# Mutating an antibody Fv against TdiR

The target is the transcriptional regulatory protein TdiR: MNGVGAGDRASVCIVDDDASVRKSLANLLRSAGFGTFLFASGGEFLASDEAREAGCALLDLKMPGLGGLEIQRELALLGWGLPVICMSAHWNDDGLVQSMREGAVACLRKPFSEEALLEAIGLALRRR

The starting Fv, numbered sequentially along each chain, is: VH: EVQLVQSGPELKKPGASVKVSCKASGYTFTYFIINWVRQAPGQGLEWMGWIDPATGKPTYADDFKGRFVFSLDTSVSTAYLQISSLKAEDTAVYYCERVARGQNWGQGTLVTVSS VL: DIQVTQSPSSLSASVGDRVTITCITSTDVKNRLNWYQQKPGKVPKLLISGASYLQPGVPSRFSGSGSGTDFTLTISSLQPEDVATYYCLQKKSRQYTFGQGTKVEIK

The predicted pose of the binder on its target:
Amino acid sequence: MNGVGAGDRASVCIVDDDASVRKSLANLLRSAGFGTFLFASGGEFLASDEAREAGCALLDLKMPGLGGLEIQRELALLGWGLPVICMSAHWNDDGLVQSMREGAVACLRKPFSEEALLEAIGLALRRR
Amino acid sequence: EVQLVQSGPELKKPGASVKVSCKASGYTFTYFIINWVRQAPGQGLEWMGWIDPATGKPTYADDFKGRFVFSLDTSVSTAYLQISSLKAEDTAVYYCERVARGQNWGQGTLVTVSS
Amino acid sequence: DIQVTQSPSSLSASVGDRVTITCITSTDVKNRLNWYQQKPGKVPKLLISGASYLQPGVPSRFSGSGSGTDFTLTISSLQPEDVATYYCLQKKSRQYTFGQGTKVEIK
């Protein structure tokens, strides 16, 4: 059953330094019909052209180098209009609150359900 | 103001080694990747690869796997290119480039390999 | 390896002319292609990323188009300061390849 998706769904950038998290999210999103692009760091992500064409980005808040909040600020300065969903294993209210204040569509605490992720992506894609 | 300042020109004999430095300033060094690009005299640009200062992980173009090594010293915000067993065809200008919101290139380092 | 063929290798045009430079890649690189300008004696400068996204500070007479395998850089009205060699760079799959360059001169 090839419904909606492979040709019609947006691509999602996944920025997380944990390879198992990147793989799990990529598998989940591909099964839901999204394209995915994987990045181990903010530097790799910002160097890519995928961010300009993606529907949204999932950003881990805590990473070596640029964390999710810093990436979000760099995207704002670039003016790309890319919707951001933040992720964190730690419920640190300061970083999550600040990310939402600076325009993230949603913030998800790891581990999160498929339903929560897909709902957040749906919100992000409507902003595009 | 973002700057990449490279080490000065090098004159080497075949078989020697060289280490080109690229000192970054005006930004947080670990935030952005560094490309290395070379240009032999009168020739086009060649992408050599990149290094990610956040992870320390280099990625080399296939033609540059072997004698070419990218490294970092994050304490002084500096990227390095080391070339071992120099050959005459390594004669080129070597550029570093920060890939970020804006593009910043070092001024280039001429390495001349001649007997 | 993805091959990139840039054409022409050189051209000579008058001030005000429309100039077109092409890059053709051996496989589909989607929109992952950059254009660079290198003026004589200077370091390269990024003009366009993602096939069509003009960098800040680059004059609007520069534009990029194409996707997949066929890409074009256009200078709508050539100016004396546009004398340079232009390079495309394909960026698919972490094995990047420059085209061989196009030298642009004024008649």

All structures and binding outcomes here are computed predictions, and none comes from an experiment.

## Mutant 1

Q: VH Phe32 rests against target Leu66 and Glu74. Is VH Phe32Arg predicted to make the Fv a weaker binder?

A: Yes, far weaker, with no reliable pose. VH Arg101 already pairs with target Glu74, so a second arginine may crowd positive charge around one carboxylate.

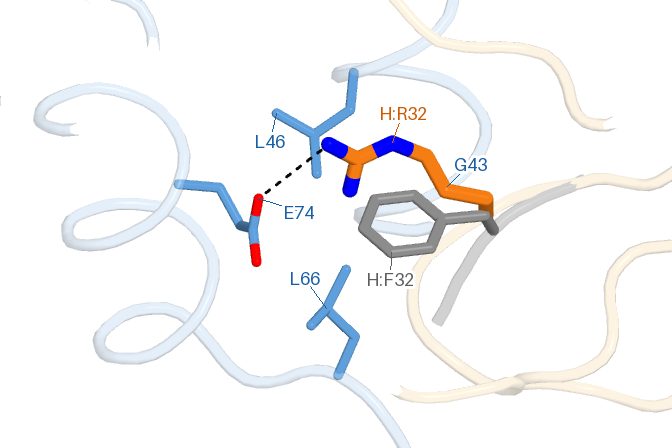
VH Phe32Arg, with the old side chain gray, the new one orange, and target Leu46, Leu66 and Glu74 blue. Dashes in these pictures mark polar contacts in a single prediction; the text counts only contacts that most of the models share.

## Mutant 2

Q: In CDR-H3, VH Val99 contacts target Ala47, while VH Arg101 salt-bridges target Glu74 and touches Leu77 and Leu78. Is VH Val99Met/Arg101Tyr expected to enhance or reduce affinity?

A: It is expected to reduce affinity sharply, and the complex is uncertain. Lost charge or added bulk could be responsible.

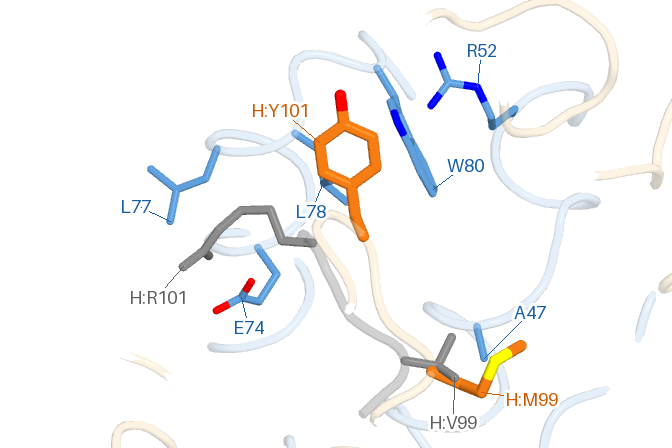
VH Val99Met/Arg101Tyr laid onto the earlier pose, near target Ala47, Glu74 and Leu78.

## Mutant 3

Q: VH Phe32 and Arg101 both meet target Glu74, while VL Leu33 grazes target Asp49. Is VH Phe32Gly/Arg101Asn with VL Leu33Trp likely to strengthen predicted binding?

A: No, it is predicted to weaken it. VH Gly32 has no lasting contact, VH Asn101 keeps only target Leu78, and VL Trp33 remains peripheral. Leaving target Glu74 without either partner probably outweighs a new contact between VH Tyr31 and target Glu70.

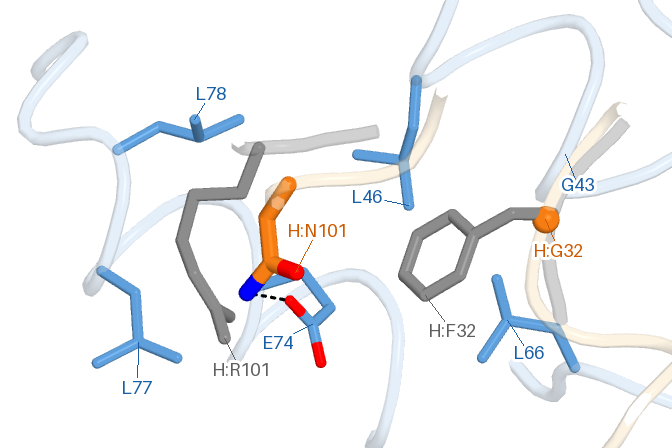
VH Phe32Gly/Arg101Asn with target Leu66, Glu74 and Leu78.

## Mutant 4

Q: VH Ile33 lies against Gly43 and Ala47 in a target helix, and VH Ala100 has no stable partner. What would you expect from VH Ile33Leu/Ala100Gln?

A: Expect roughly unchanged binding, so the starting design stays. VH Leu33 adds target Glu44, VH Gln100 brushes target Leu46 and Leu78, and VH Ala54 settles against target Pro64. These additions seem too marginal to matter here.

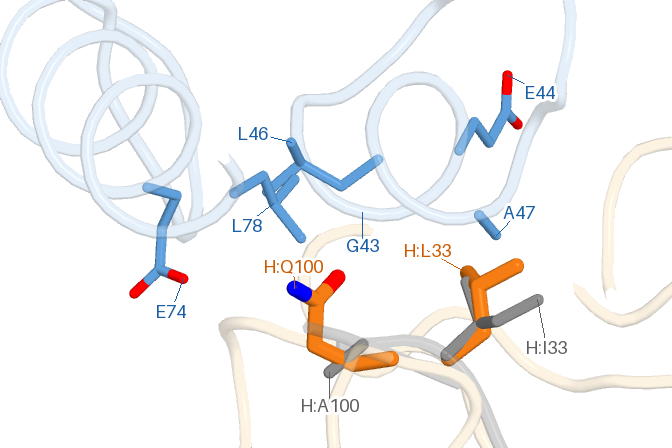
VH Ile33Leu/Ala100Gln with target Gly43, Glu44, Leu46 and Ala47.

## Mutant 5

Q: VH Ala54, in CDR-H2, skims the target's loop residues Ser41, Pro64 and Gly65. Does VH Ala54Gly improve predicted recognition?

A: No, predicted recognition worsens. VH Tyr31 trades target Gly65 for Glu70, VH Phe32 loses target Leu66, and VH Ile33 gains target Glu44. Glycine's flexibility may let the neighbouring CDR-H1 shift.

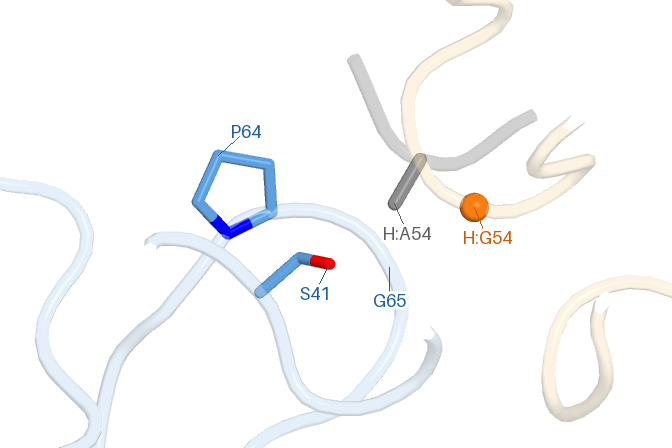
VH Ala54Gly with target Ser41, Pro64 and Gly65.

## Mutant 6

Q: VL Arg32, in CDR-L1, lies against target Asp49 and salt-bridges Glu50. Does VL Arg32Lys make the Fv a weaker binder in the prediction?

A: Yes, much weaker, with no dependable pose predicted. Lysine keeps the charge, so arginine's reach and multiple hydrogen-bond donors probably matter.

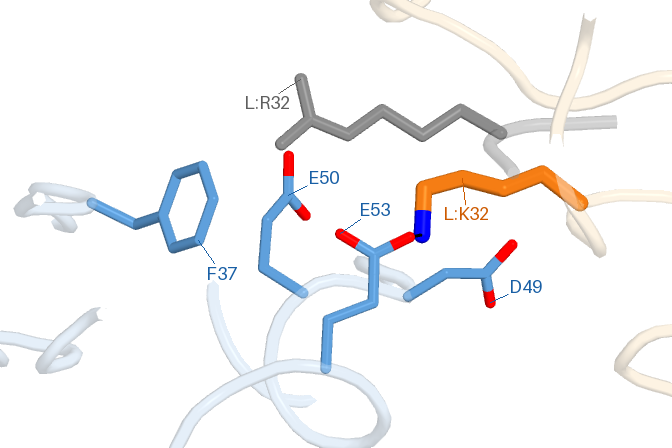
VL Arg32Lys with target Asp49, Glu50 and Glu53.

## Mutant 7

Q: VH Ala54 borders target Pro64, VH Val99 contacts target Ala47, and VH Arg101 pairs with target Glu74. Is VH Ala54Tyr/Val99Met/Arg101Tyr expected to be affinity-enhancing or affinity-reducing?

A: It is expected to be strongly reducing, and no trustworthy complex emerges. Adding VH Tyr54 does not rescue the pair from mutant 2, although its own effect is unresolved.

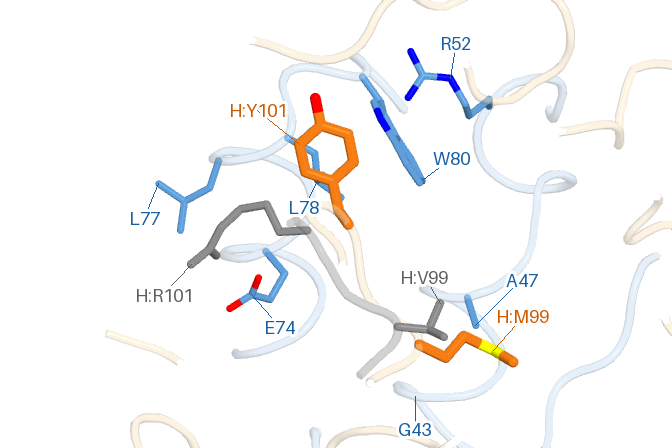
VH Val99Met/Arg101Tyr laid onto the earlier pose, near target Ala47, Glu74 and Trp80.

## Mutant 8

Q: VH Ile33 contacts target Gly43 and Ala47, VH Ala54 skims the target's loops, and VH Ala100 lacks a steady partner. Is VH Ile33Leu/Ala54Gly/Ala100Gln likely to strengthen predicted binding?

A: Yes, predicted binding improves, making this the best design so far. VH Leu33 adds target Glu44, VH Gln100 now sits against target Leu46, and VH Tyr31 and Phe32 change contacts as in mutant 5.

The components were neutral (mutant 4) and harmful (mutant 5), so the gain belongs to the combination. Perhaps the shift allowed by VH Gly54 helps seat the glutamine.

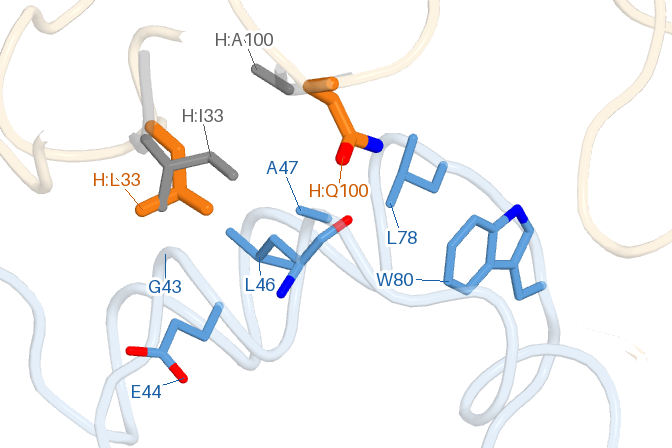
VH Ile33Leu/Ala100Gln with target Glu44, Leu46 and Ala47.

## Mutant 9

Q: VH Phe32 now only grazes target Leu46 and Glu74, and VH Arg101 touches target Leu78 without its salt bridge. What would you expect from VH Phe32Arg/Arg101Pro?

A: Expect stronger binding, and both mutations are carried forward. VH Arg32 salt-bridges target Glu74, while VH Pro101 keeps the nonpolar contact with target Leu78. Unlike in mutant 1, the new arginine has no rival for that carboxylate, which may explain the reversal. The background also differs, however, and neither mutation is isolated here.

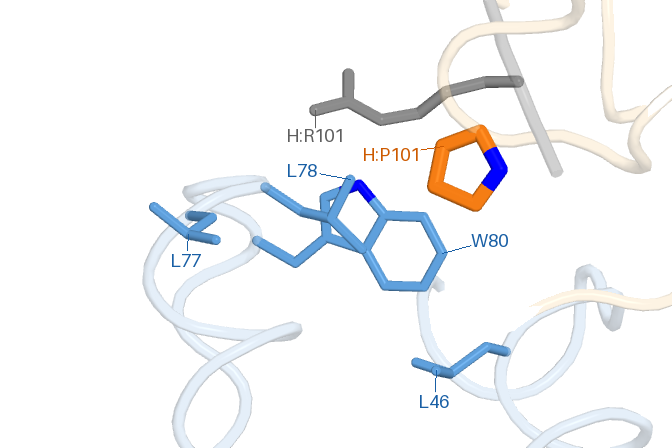
VH Arg101Pro with target Leu46, Leu77, Leu78 and Trp80.

## Mutant 10

Q: VH Asp52 hydrogen-bonds to target Ser41 but lies near the similarly charged Glu44. VL Lys91 hydrogen-bonds to the backbone of target Ala47. Does VH Asp52Arg with VL Lys91Pro improve modelled recognition?

A: No, modelled recognition becomes far worse, with no convincing pose. Reversing the charge could relieve repulsion, but arginine may be too large, and proline cannot donate lysine's hydrogen bond. Either could be responsible.

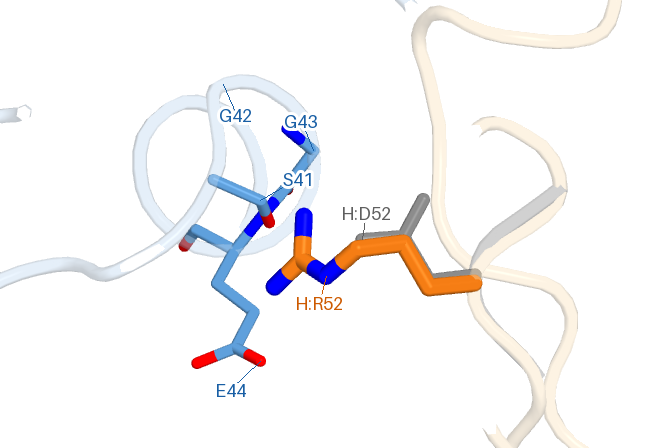
VH Asp52Arg laid onto the earlier pose, near target Ser41 and Glu44.

## Mutant 11

Q: VH Leu33 covers target Gly43, Glu44 and Ala47, and VL Arg32 now salt-bridges target Glu50 and Glu53. Is VH Leu33Pro with VL Arg32Lys predicted to make a weaker binder?

A: Yes, a far weaker one, which the prediction cannot place reliably. The lysine was damaging alone in mutant 6 and may suffice here, though proline could also distort CDR-H1.

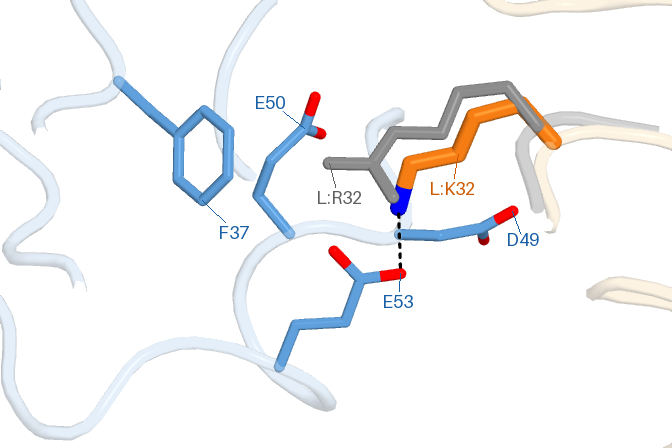
VL Arg32Lys with target Phe37, Asp49, Glu50 and Glu53.

## Mutant 12

Q: VH Gln103, in CDR-H3, makes no persistent contact with the target. Is VH Gln103Ser expected to enhance or reduce affinity?

A: It is expected to enhance affinity greatly, giving the new best design so far. VH Ser103 has no persistent contact either. Elsewhere, VH Thr30 and Gln100 gain hydrogen bonds to the target backbone at Gly65 and Ala47, respectively. VH Trp50 meets target Glu44, while VH Val99 leaves target Ala47. The effect appears indirect, perhaps because a smaller side chain lets CDR-H3 settle differently.

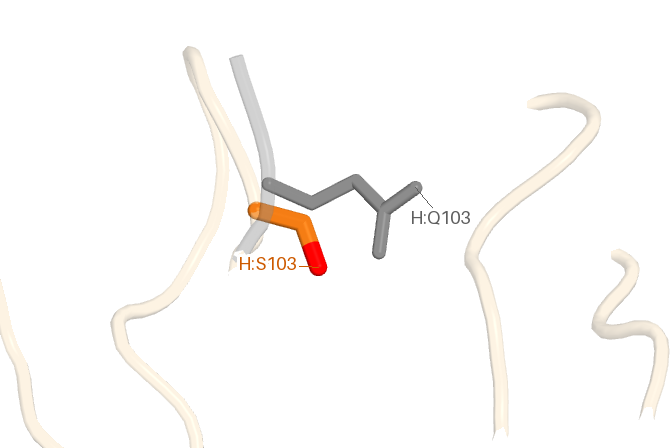
VH Gln103Ser, with no target residue near enough to draw.

## Mutant 13

Q: VH Thr30 hydrogen-bonds to target Gly65, VH Arg32 pairs with target Glu74, and VH Pro101 nestles against target Leu46, Leu78 and Trp80. Is VH Thr30Ser/Arg32Asn/Pro101Val likely to strengthen computed binding?

A: No, computed binding falls steeply. VH Ser30 loses the hydrogen bond, VH Asn32 the salt bridge, and VH Val101 the contact with target Leu46. VH Gln100 also releases target Ala47 and Asp49. Gains elsewhere, including a hydrogen bond from VL Ser49 to target Arg52, apparently cannot offset these combined losses.

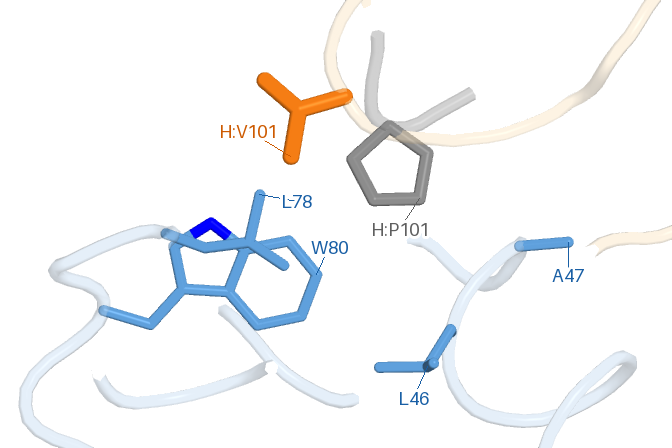
VH Pro101Val with target Leu46, Leu78 and Trp80.

## Mutant 14

Q: VH Tyr31 lies across target Leu66, Glu70 and Glu74, and VH Arg32 pairs with the last of these. The VL Gly50 backbone hydrogen-bonds to target Asp49. What would you expect from VH Tyr31Lys/Arg32Phe with VL Gly50Ser?

A: Expect much weaker binding. VH Lys31 takes over the salt bridge to target Glu74, VH Phe32 leans on that residue, and VL Ser50 hydrogen-bonds to target Asp49. However, VH Thr30 and Gln100 lose their bonds to target Gly65 and Asp49, and VH Pro101 leaves target Leu46. Keeping a salt bridge seems insufficient when the surrounding fit loosens.

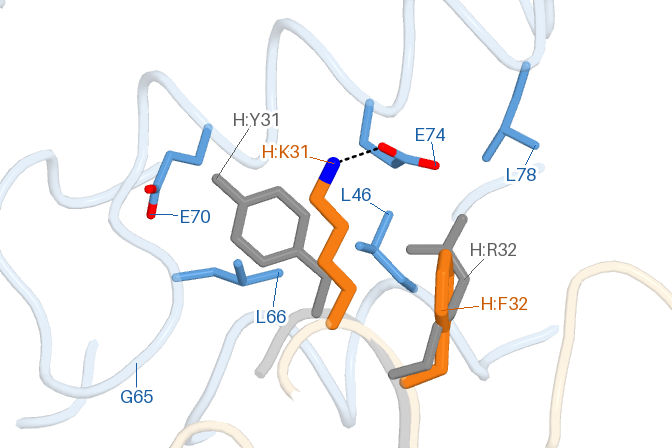
VH Tyr31Lys/Arg32Phe with target Leu66, Glu70 and Glu74.

## Mutant 15

Q: VH Asp52 hydrogen-bonds to target Ser41 near Glu44, and the framework residue VL Ser49 lightly touches target Asp49. Does VH Asp52Thr with VL Ser49Asn improve predicted recognition?

A: No, predicted recognition is much worse. The Fv adopts a different pose, with VH Thr52 against target Phe37 and VL Asn49 against target Ala47. The aspartate's hydrogen bond may help orient the Fv, though neither this mutant nor mutant 10 isolates it.

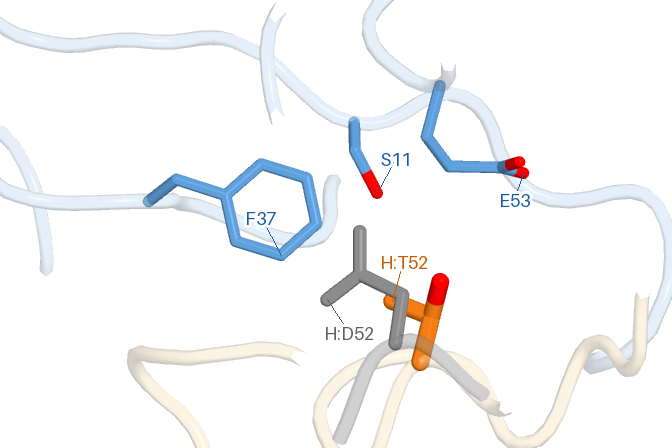
VH Asp52Thr, with the old binder laid onto the new pose, near target Ser11, Phe37 and Glu53.

## What TdiR wants from a binder

The best design overall is mutant 12, carrying VH Phe32Arg/Ile33Leu/Ala54Gly/Ala100Gln/Arg101Pro/Gln103Ser. It is predicted to bind far better than the start, through a confidently modelled interface.

Its sequence is: VH: EVQLVQSGPELKKPGASVKVSCKASGYTFTYRLINWVRQAPGQGLEWMGWIDPGTGKPTYADDFKGRFVFSLDTSVSTAYLQISSLKAEDTAVYYCERVQPGSNWGQGTLVTVSS VL: DIQVTQSPSSLSASVGDRVTITCITSTDVKNRLNWYQQKPGKVPKLLISGASYLQPGVPSRFSGSGSGTDFTLTISSLQPEDVATYYCLQKKSRQYTFGQGTKVEIK

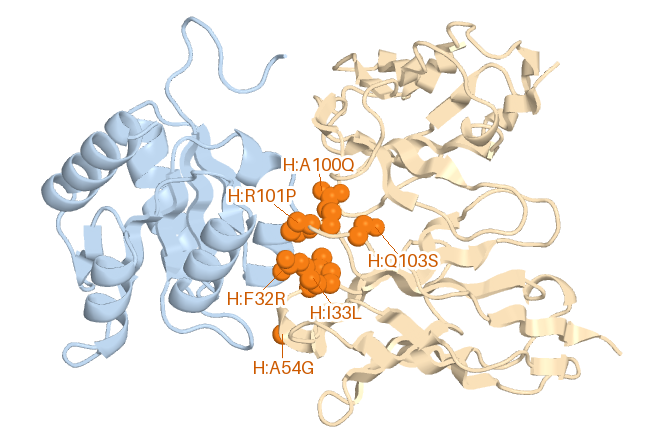
The final complex, with the target pale blue, the binder pale orange and the mutated side chains as orange spheres.

The predictions favor arginines facing the target's glutamates: VH Arg32 at Glu74, VL Arg32 at Glu50 and VL Arg94 at Glu44. They also favor close packing, with compact VH Pro101 on target Leu46, Leu78 and Trp80, aliphatic VH Leu33 on target Gly43 and Ala47, and aromatic VH Tyr31 on target Leu66.

Polar VH Thr30, Asp52 and Gln100, along with VL Lys91, supply hydrogen bonds. Small residues seem to help indirectly: VH Ser103, and VH Gly54 when accompanied by Leu33 and Gln100.

The predictions disfavor lysine at VL 32, arginines at both VH 32 and 101, and the bulky VH Met99/Tyr101 pair. Replacing VH Asp52 or putting proline at VH 33 or VL 91 also looks risky, although that evidence comes only from combined mutations.